# A nanobody against an Orpheovirus hydrolase-like protein

An alanine, set beside a glycine in a short loop between two strands, marked this site on the hydrolase-like protein of Orpheovirus IHUMI-LCC2. With so little side chain, the loop offered its backbone to a binder.

Target, possibly a single domain: MADRRLITDETDLHDINIVVVVKDVNKLEEDGFTIDRKIAGSIVCQPPKGYTRKHLVQDDNIIRYQTPTYINKN

Starting nanobody: QVQLQESGGGLVQAGGSLRLSCAASGYSVSTYINGWYRQAPGKEREFVAAIYPNGLLNYADSVKGRFTISRDNAKNTVYLQMNSLKPEDTAVYYCAAYDLSYGIKEYWGQGTQVTVSS

Computed backbone of the complex, before any changes:
Amino acid sequence: MADRRLITDETDLHDINIVVVVKDVNKLEEDGFTIDRKIAGSIVCQPPKGYTRKHLVQDDNIIRYQTPTYINKN
Amino acid sequence: QVQLQESGGGLVQAGGSLRLSCAASGYSVSTYINGWYRQAPGKEREFVAAIYPNGLLNYADSVKGRFTISRDNAKNTVYLQMNSLKPEDTAVYYCAAYDLSYGIKEYWGQGTQVTVSS
Repeated sequence: MADRRLITDETDLHDINIVVVVKDVNKLEEDGFTIDRKIAGSIVCQPPKGYTRKHLVQDDNIIRYQTPTYINKN
Repeated sequence: QVQLQESGGGLVQAGGSLRLSCAASGYSVSTYINGWYRQAPGKEREFVAAIYPNGLLNYADSVKGRFTISRDNAKNTVYLQMNSLKPEDTAVYYCAAYDLSYGIKEYWGQGTQVTVSS
């Protein structure tokens, strides 16, 4: 494994794959998410710049989510 | 090494019930997304149910209200309770697990046959 850093509520999730269940897939794209594929009936996507776990908690379009525990260094 | 082993499949009459088990090793079922898929002959594999690490659940529309996914962390096992079974539920059922630690890594069991007779 590479070096690992914990994802916190303040971590910018830009370019990190997260897993979400949403009310409206079109809103996800309008909000600047990049959709990759589906797993477990959920959408794998990458959030826009500046999007954090705090935004996930507050986003009415997001029914369920899972972020990774760690990120790799760039 | 992650391993998944399904059990509990078999032949059942329509309207009946079965419980599938997925015994997991090499990870804790509380830390990955765990799920069930199925594949009927001549059809694409389709999503059935999933349980997230935080305990939230996701179901395909075709099974909502009839199937229940659960887990037992002490036994490191994921279950699929299937009630009110229909012939169209006939398929090979696969257990799957997804590790999101550094991207997405997926693991699959070998499958267990469920046959629902009319």

Numbering ran sequentially along each chain, without an antibody scheme. All structures were computer models, and every effect on binding was predicted from them rather than measured.

Initially, the nanobody's framework and CDR2 surrounded target A40 and G41, CDR2 also reached target R64 and Q66, and CDR3 stretched from target I39 to Y70. Each candidate carried swaps made on the running best.

## 1. Y52D/N58D

Set against the starting design, Y52D/N58D showed inferior predicted binding and could not be placed reliably. In CDR2, Y52 had hydrogen-bonded to target S42 and rested on Q66, while binder N58 had bonded to the backbone of target A40 and G41. Aspartate cannot donate such bonds and is costly to bury, so either swap may have hurt.

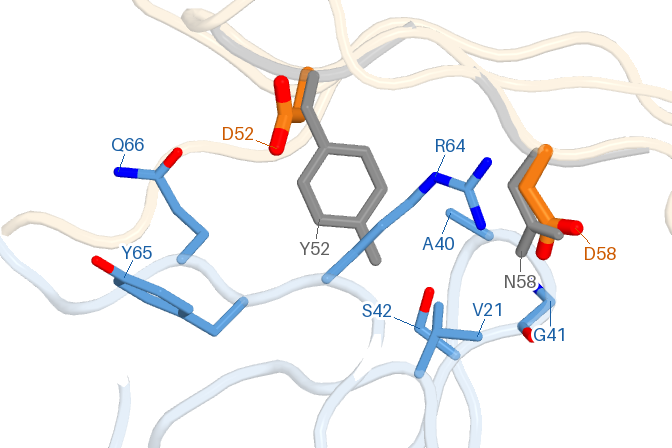
Y52D/N58D near target A40, G41, S42 and Q66, with old side chains gray, new ones orange and target residues blue. Dashes in these pictures mark polar contacts in a single prediction; the discussion ignores those that don't recur across predictions.

## 2. L57E/Y98M

L57E/Y98M lowered predicted affinity, leaving the pose uncertain. L57 in CDR2 had bonded to target R64 through its backbone, which offered glutamate no automatic advantage. Y98 in CDR3 had covered target I39, and losing that ring was one possible cause.

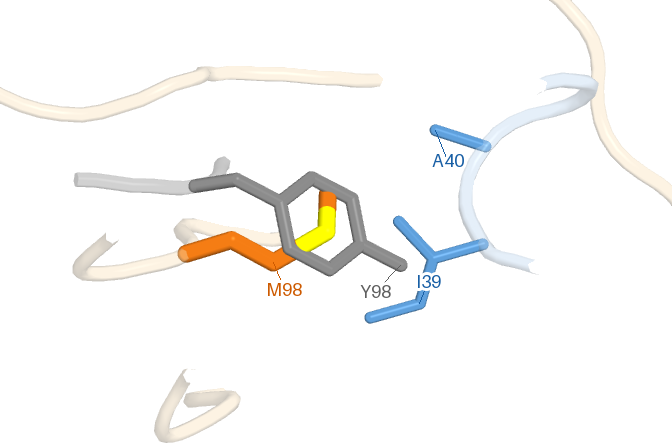
Y98M beside target I39 and A40.

## 3. A50I

With A50I in place, the binder underperformed the running best in the predictions and found no dependable pose. A50 in CDR2 had sat directly against target A40, suggesting that a branched side chain crowded the loop.

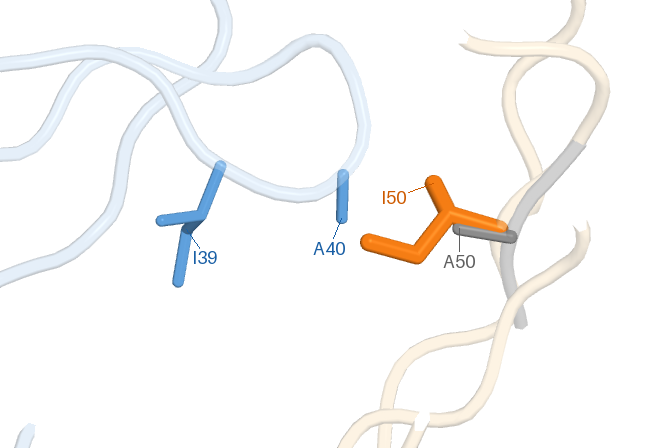
A50I overlaid on the earlier pose, near target I39 and A40.

## 4. Y52N

The Y52N candidate's computed affinity was lower than that of the running best, and its placement was unresolved. Asparagine kept the capacity for hydrogen bonding but probably lacked the reach and flat surface with which tyrosine had met target S42 and Q66.

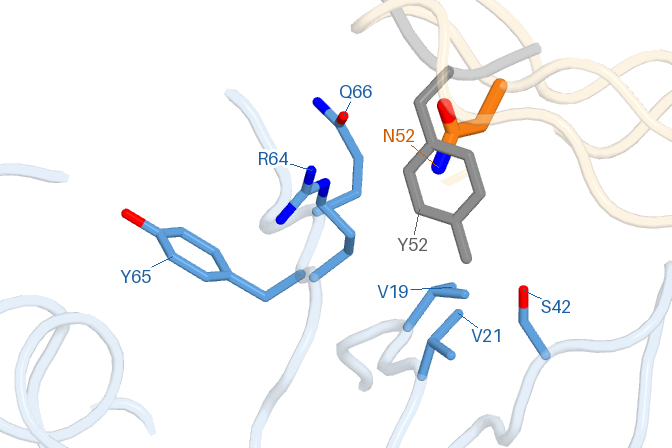
Y52N among target V19, S42 and Q66.

## 5. Y102G/I104G

Predicted binding of Y102G/I104G was weaker, with no convincing complex. In CDR3, Y102 had lain against target R4, Y70 and N72, and binder I104 against target I39 and V44. The glycines removed both surfaces and may also have loosened the loop.

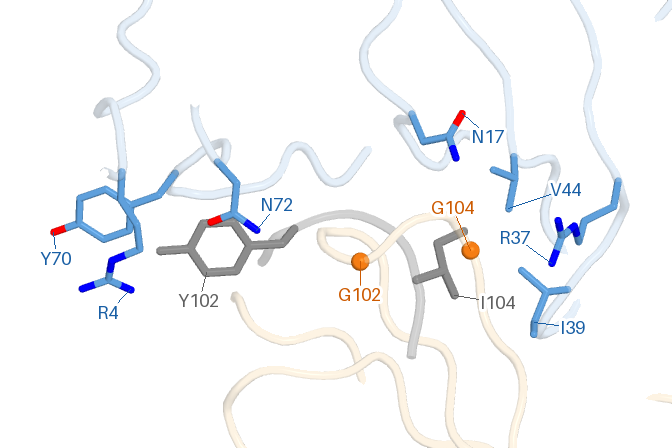
Y102G/I104G facing target R4, I39, V44, Y70 and N72.

## 6. Y52F/S101T

Y52F/S101T showed superior modelled binding and became the running best. F52 gave up the bond to target S42 but kept Q66 and added V19, a suitable partner for a nonpolar ring. In CDR3, where serine had only grazed the target, T101 leaned on target Y70 and formed a backbone-to-backbone hydrogen bond with it. Either swap could have supplied the gain.

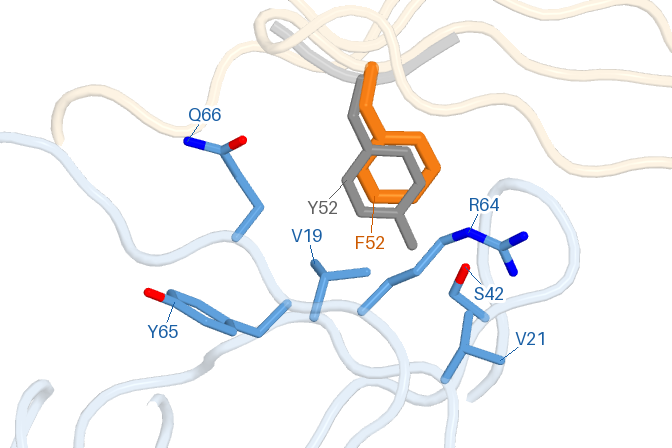
Y52F near target V19, S42 and Q66.

## 7. F52Y/Y102I

F52Y/Y102I reduced predicted affinity. The restored tyrosine regained target S42 and touched A40 but left Q66. Binder I102 kept only a contact with target N72, losing R4, Y70 and a backbone bond to N72. Binder T101 also let go of target Y70, so the recovered bond apparently did not repay the losses.

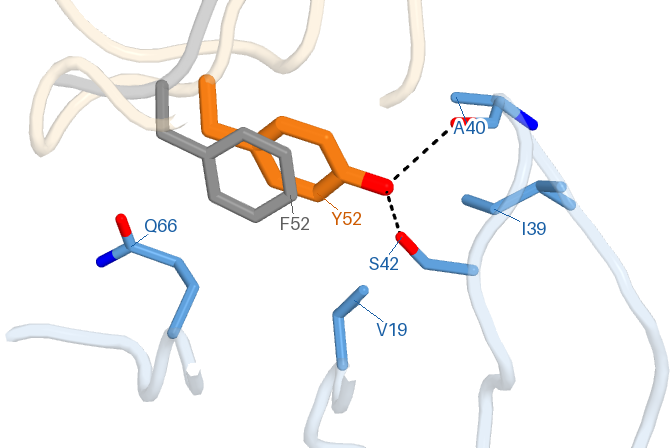
F52Y beside target V19, A40, S42 and Q66.

## 8. L56V/L100W

Carrying L56V/L100W, the binder fell far below the running best in predicted binding and had no trustworthy pose. L56 in CDR2 had rested on target R64, and L100 in CDR3 on target V19 and Q66. Tryptophan may have been too bulky there, although the valine's share was unknown.

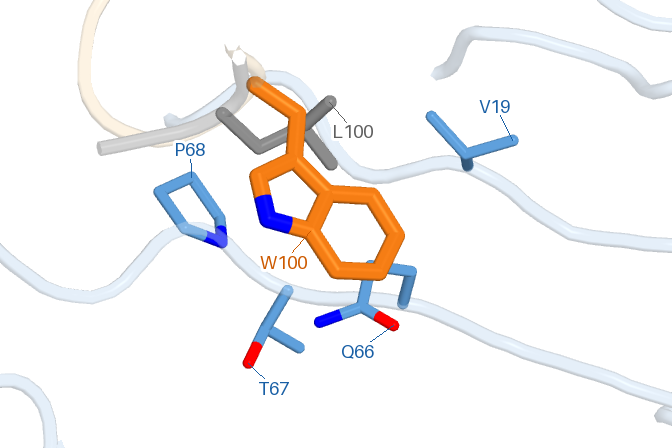
L100W overlaid on the earlier pose, near target V19, Q66 and P68.

## 9. L100M

Computed affinity was higher with L100M, which was carried forward. Methionine retained target V19 and Q66 and added I18, T67 and P68, its flexible, unbranched chain plausibly following the surface better than leucine. Binder N54 gained hydrogen bonds to target Y65 and Q66, although the bonds from binder N58 to target G41 and binder T101 to target Y70 disappeared.

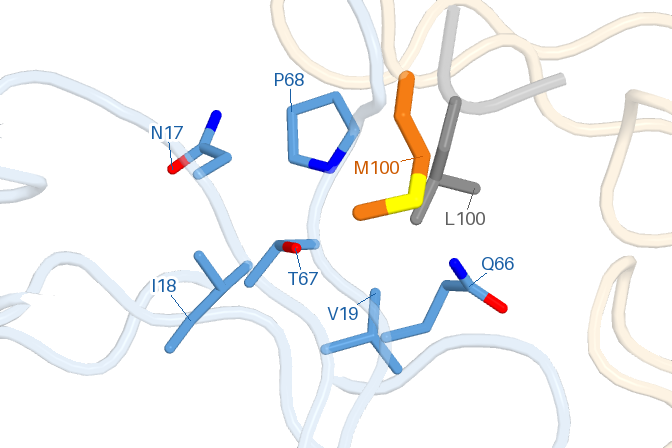
L100M among target I18, V19, Q66, T67 and P68.

## 10. A50M/N58V

A50M/N58V was predicted to bind much more weakly, and its position on the target was unclear. Methionine added bulk against target A40, while valine could not reproduce the hydrogen bonds from binder N58 to target A40 and S42. Both swaps probably disturbed recognition of the loop.

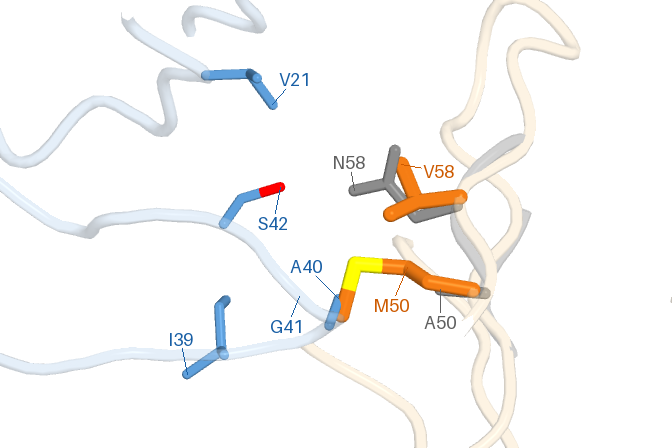
A50M/N58V overlaid on the earlier pose, around target A40, G41 and S42.

## 11. N58Y/Y98I

Against the running best, N58Y/Y98I had greatly inferior predicted binding. The pose shifted, and Y58 met target V21 and I63 instead of bonding to A40 and S42. Binder I98 still touched target I39, but binder A50 and F52 both left target A40. Fresh contacts elsewhere seemingly could not replace that hold.

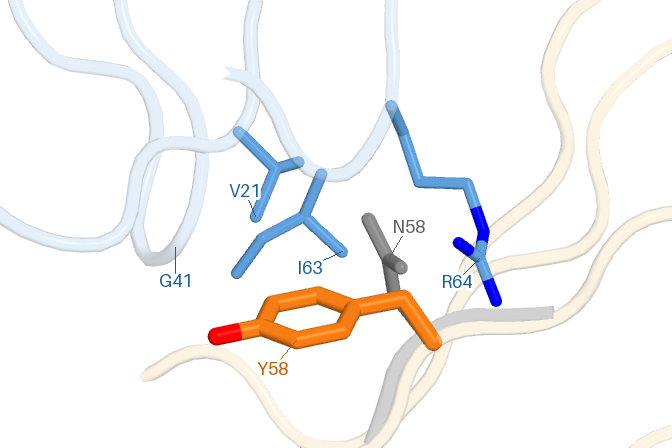
N58Y in the new pose, near target V21, G41 and I63.

## 12. M100L/I104L

M100L/I104L lowered modelled affinity. L100 lost target I18 and T67, consistent with methionine's earlier advantage. Binder L104 kept target I39 and V44 but surrendered N17 and R37, including a backbone bond to R37. Its different branching may have mattered, though the reversion alone could explain the decline.

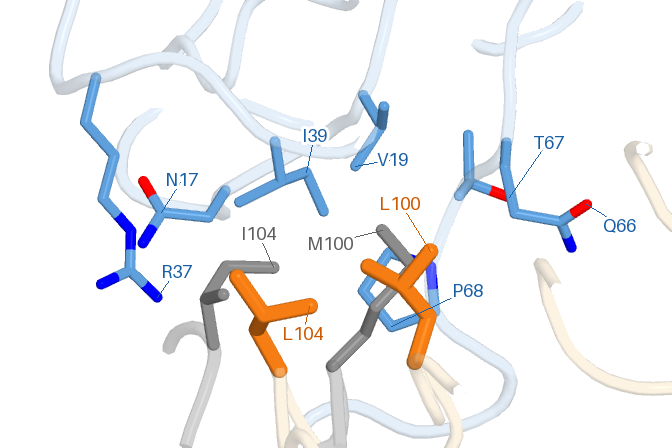
M100L/I104L near target N17, V19, R37, I39 and T67.

## 13. N54D/I104M

With N54D/I104M, the binder trailed the running best in the predictions. D54 in CDR2 exchanged hydrogen bonds to target Y65 and Q66 for a salt bridge with R64, and binder F52 and P53 also left target Q66. Binder M104 again lost target N17 and R37. Neither the charge pair nor new backbone bonds at binder T101 appeared to compensate.

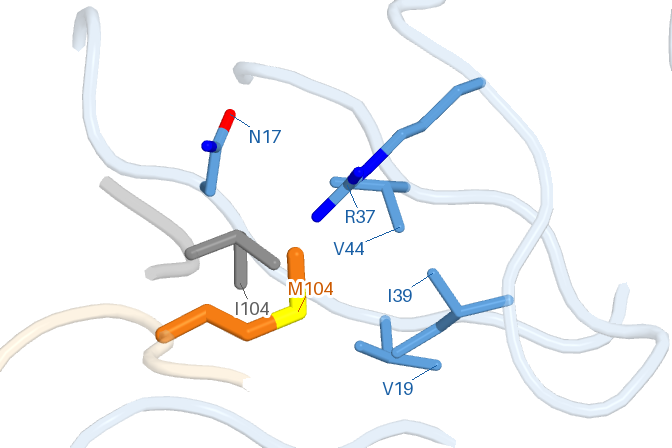
I104M facing target N17, R37, I39 and V44.

## 14. L57I/T101G

The expected affinity of L57I/T101G was lower. I57 merely brushed target R64, where leucine no longer made a steady contact. Binder T101 had rested on target Y70 and I71, whereas glycine scarcely reached Y70. Binder G103 also lost its bond to target N17, suggesting a less well-seated CDR3.

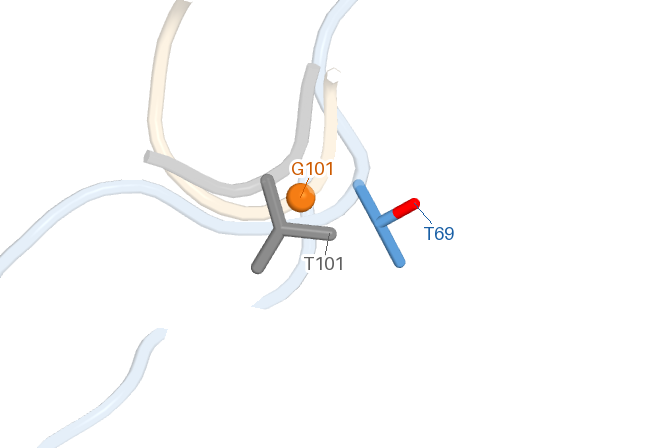
T101G near target T69.

## 15. Y98W/Y102V

Y98W/Y102V was predicted to bind more strongly and became the running best. The broader ring of W98 covered target A40 as well as I39. Binder V102 gave up tyrosine's hydrogen bond to target N72 and made only glancing contacts. Binder M100 and T101 gained backbone bonds with target T69, while binder N54 lost its bonds to target Y65 and Q66. Better loop coverage and backbone pairing may have outweighed these losses, but neither swap was tested alone.

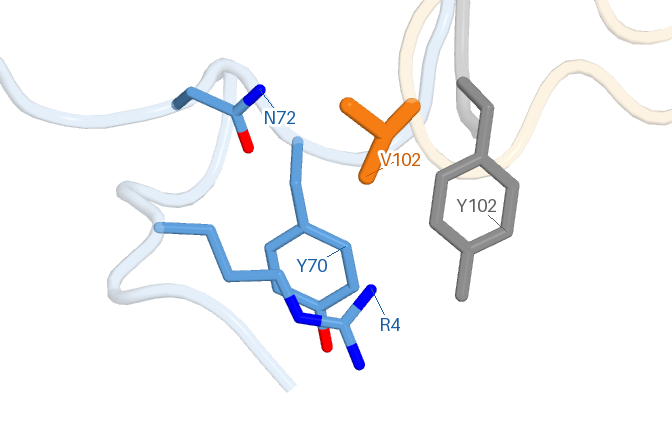
Y102V beside target R4, Y70 and N72.

## 16. P53G/E106Y

P53G/E106Y gave far inferior computed binding. In CDR2, G53 formed a backbone bond to target Q66, which proline had only skimmed. In CDR3, Y106 settled on target I39, which glutamate had hardly reached. However, binder I104 lost target I39, and binder N58 lost its bond to target S42. Displaced packing or a more flexible CDR2 were possible causes, but the contacts did not account for so large a drop.

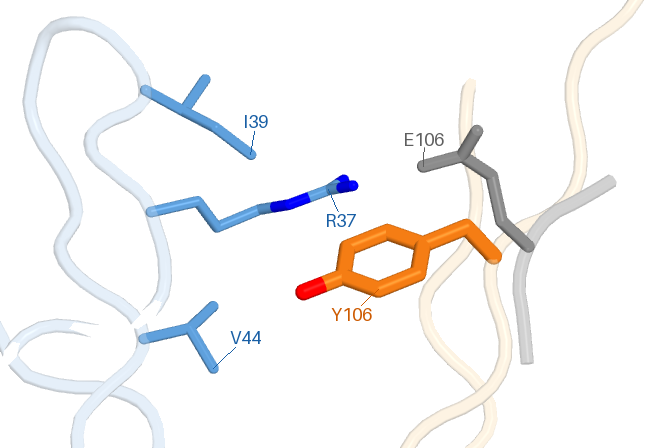
E106Y near target R37, I39 and V44.

## 17. Y32W/L56N

Y32W/L56N raised predicted affinity and was retained. Position 32 in CDR1 had no steady target contact before or after, and binder N56 lay against target R64 as leucine had. Binder V102 gained packing on target R4, while binder F52 left target V19. A polar residue may have suited the arginine's surroundings, but the contacts left the gain largely unexplained.

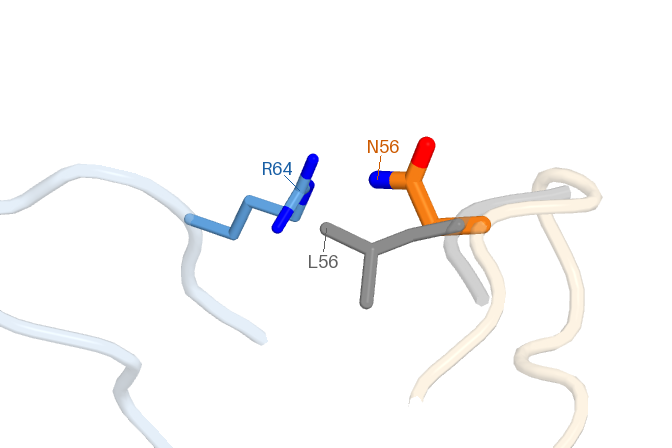
L56N beside target R64.

## What the target wants from a binder

The best design combined Y32W/Y52F/L56N/Y98W/L100M/S101T/Y102V. It had a confidently modelled interface and far better predicted binding than the start.

Final nanobody: QVQLQESGGGLVQAGGSLRLSCAASGYSVSTWINGWYRQAPGKEREFVAAIFPNGNLNYADSVKGRFTISRDNAKNTVYLQMNSLKPEDTAVYYCAAWDMTVGIKEYWGQGTQVTVSS

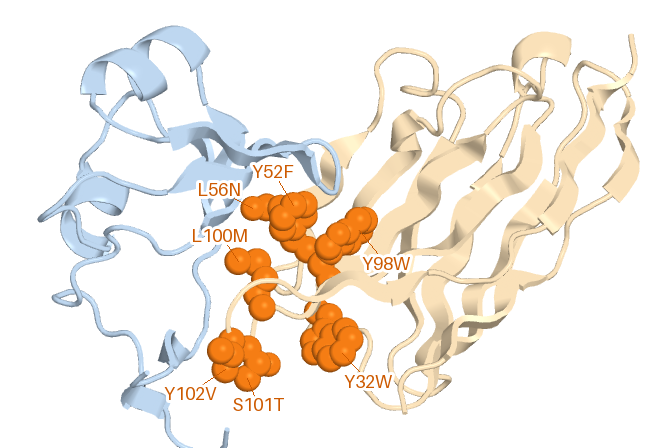
The final complex, with the target pale blue, the binder pale orange and side chains differing from the start as orange spheres.

The predictions favored a close fit around target A40 and G41. Framework Y37 and CDR2 N58 bonded to the loop's backbone, framework F47 covered it, and binder position 50 did best as a small alanine. Aromatic rings suited binder positions 52 and 98, with phenylalanine meeting target A40 and tryptophan spanning target I39 and A40.

In CDR3, the models preferred flexible methionine at 100 against target V19 and Q66 to P68, threonine at 101 with its backbone paired to target T69 and Y70, and isoleucine at 104 against target N17, I39 and V44. Binder positions 56 and 102 accommodated asparagine and valine beside target R64 and R4, respectively.

The predictions argued against bulk at binder position 50 and a small polar residue at 52. Less certainly, because the swaps came in pairs, they disfavored replacing binder N58 or I104, tryptophan at 100, glycines in the contacting loops and added acidic residues in CDR2. A new hydrogen bond or salt bridge did not ensure better predicted binding when established packing was lost.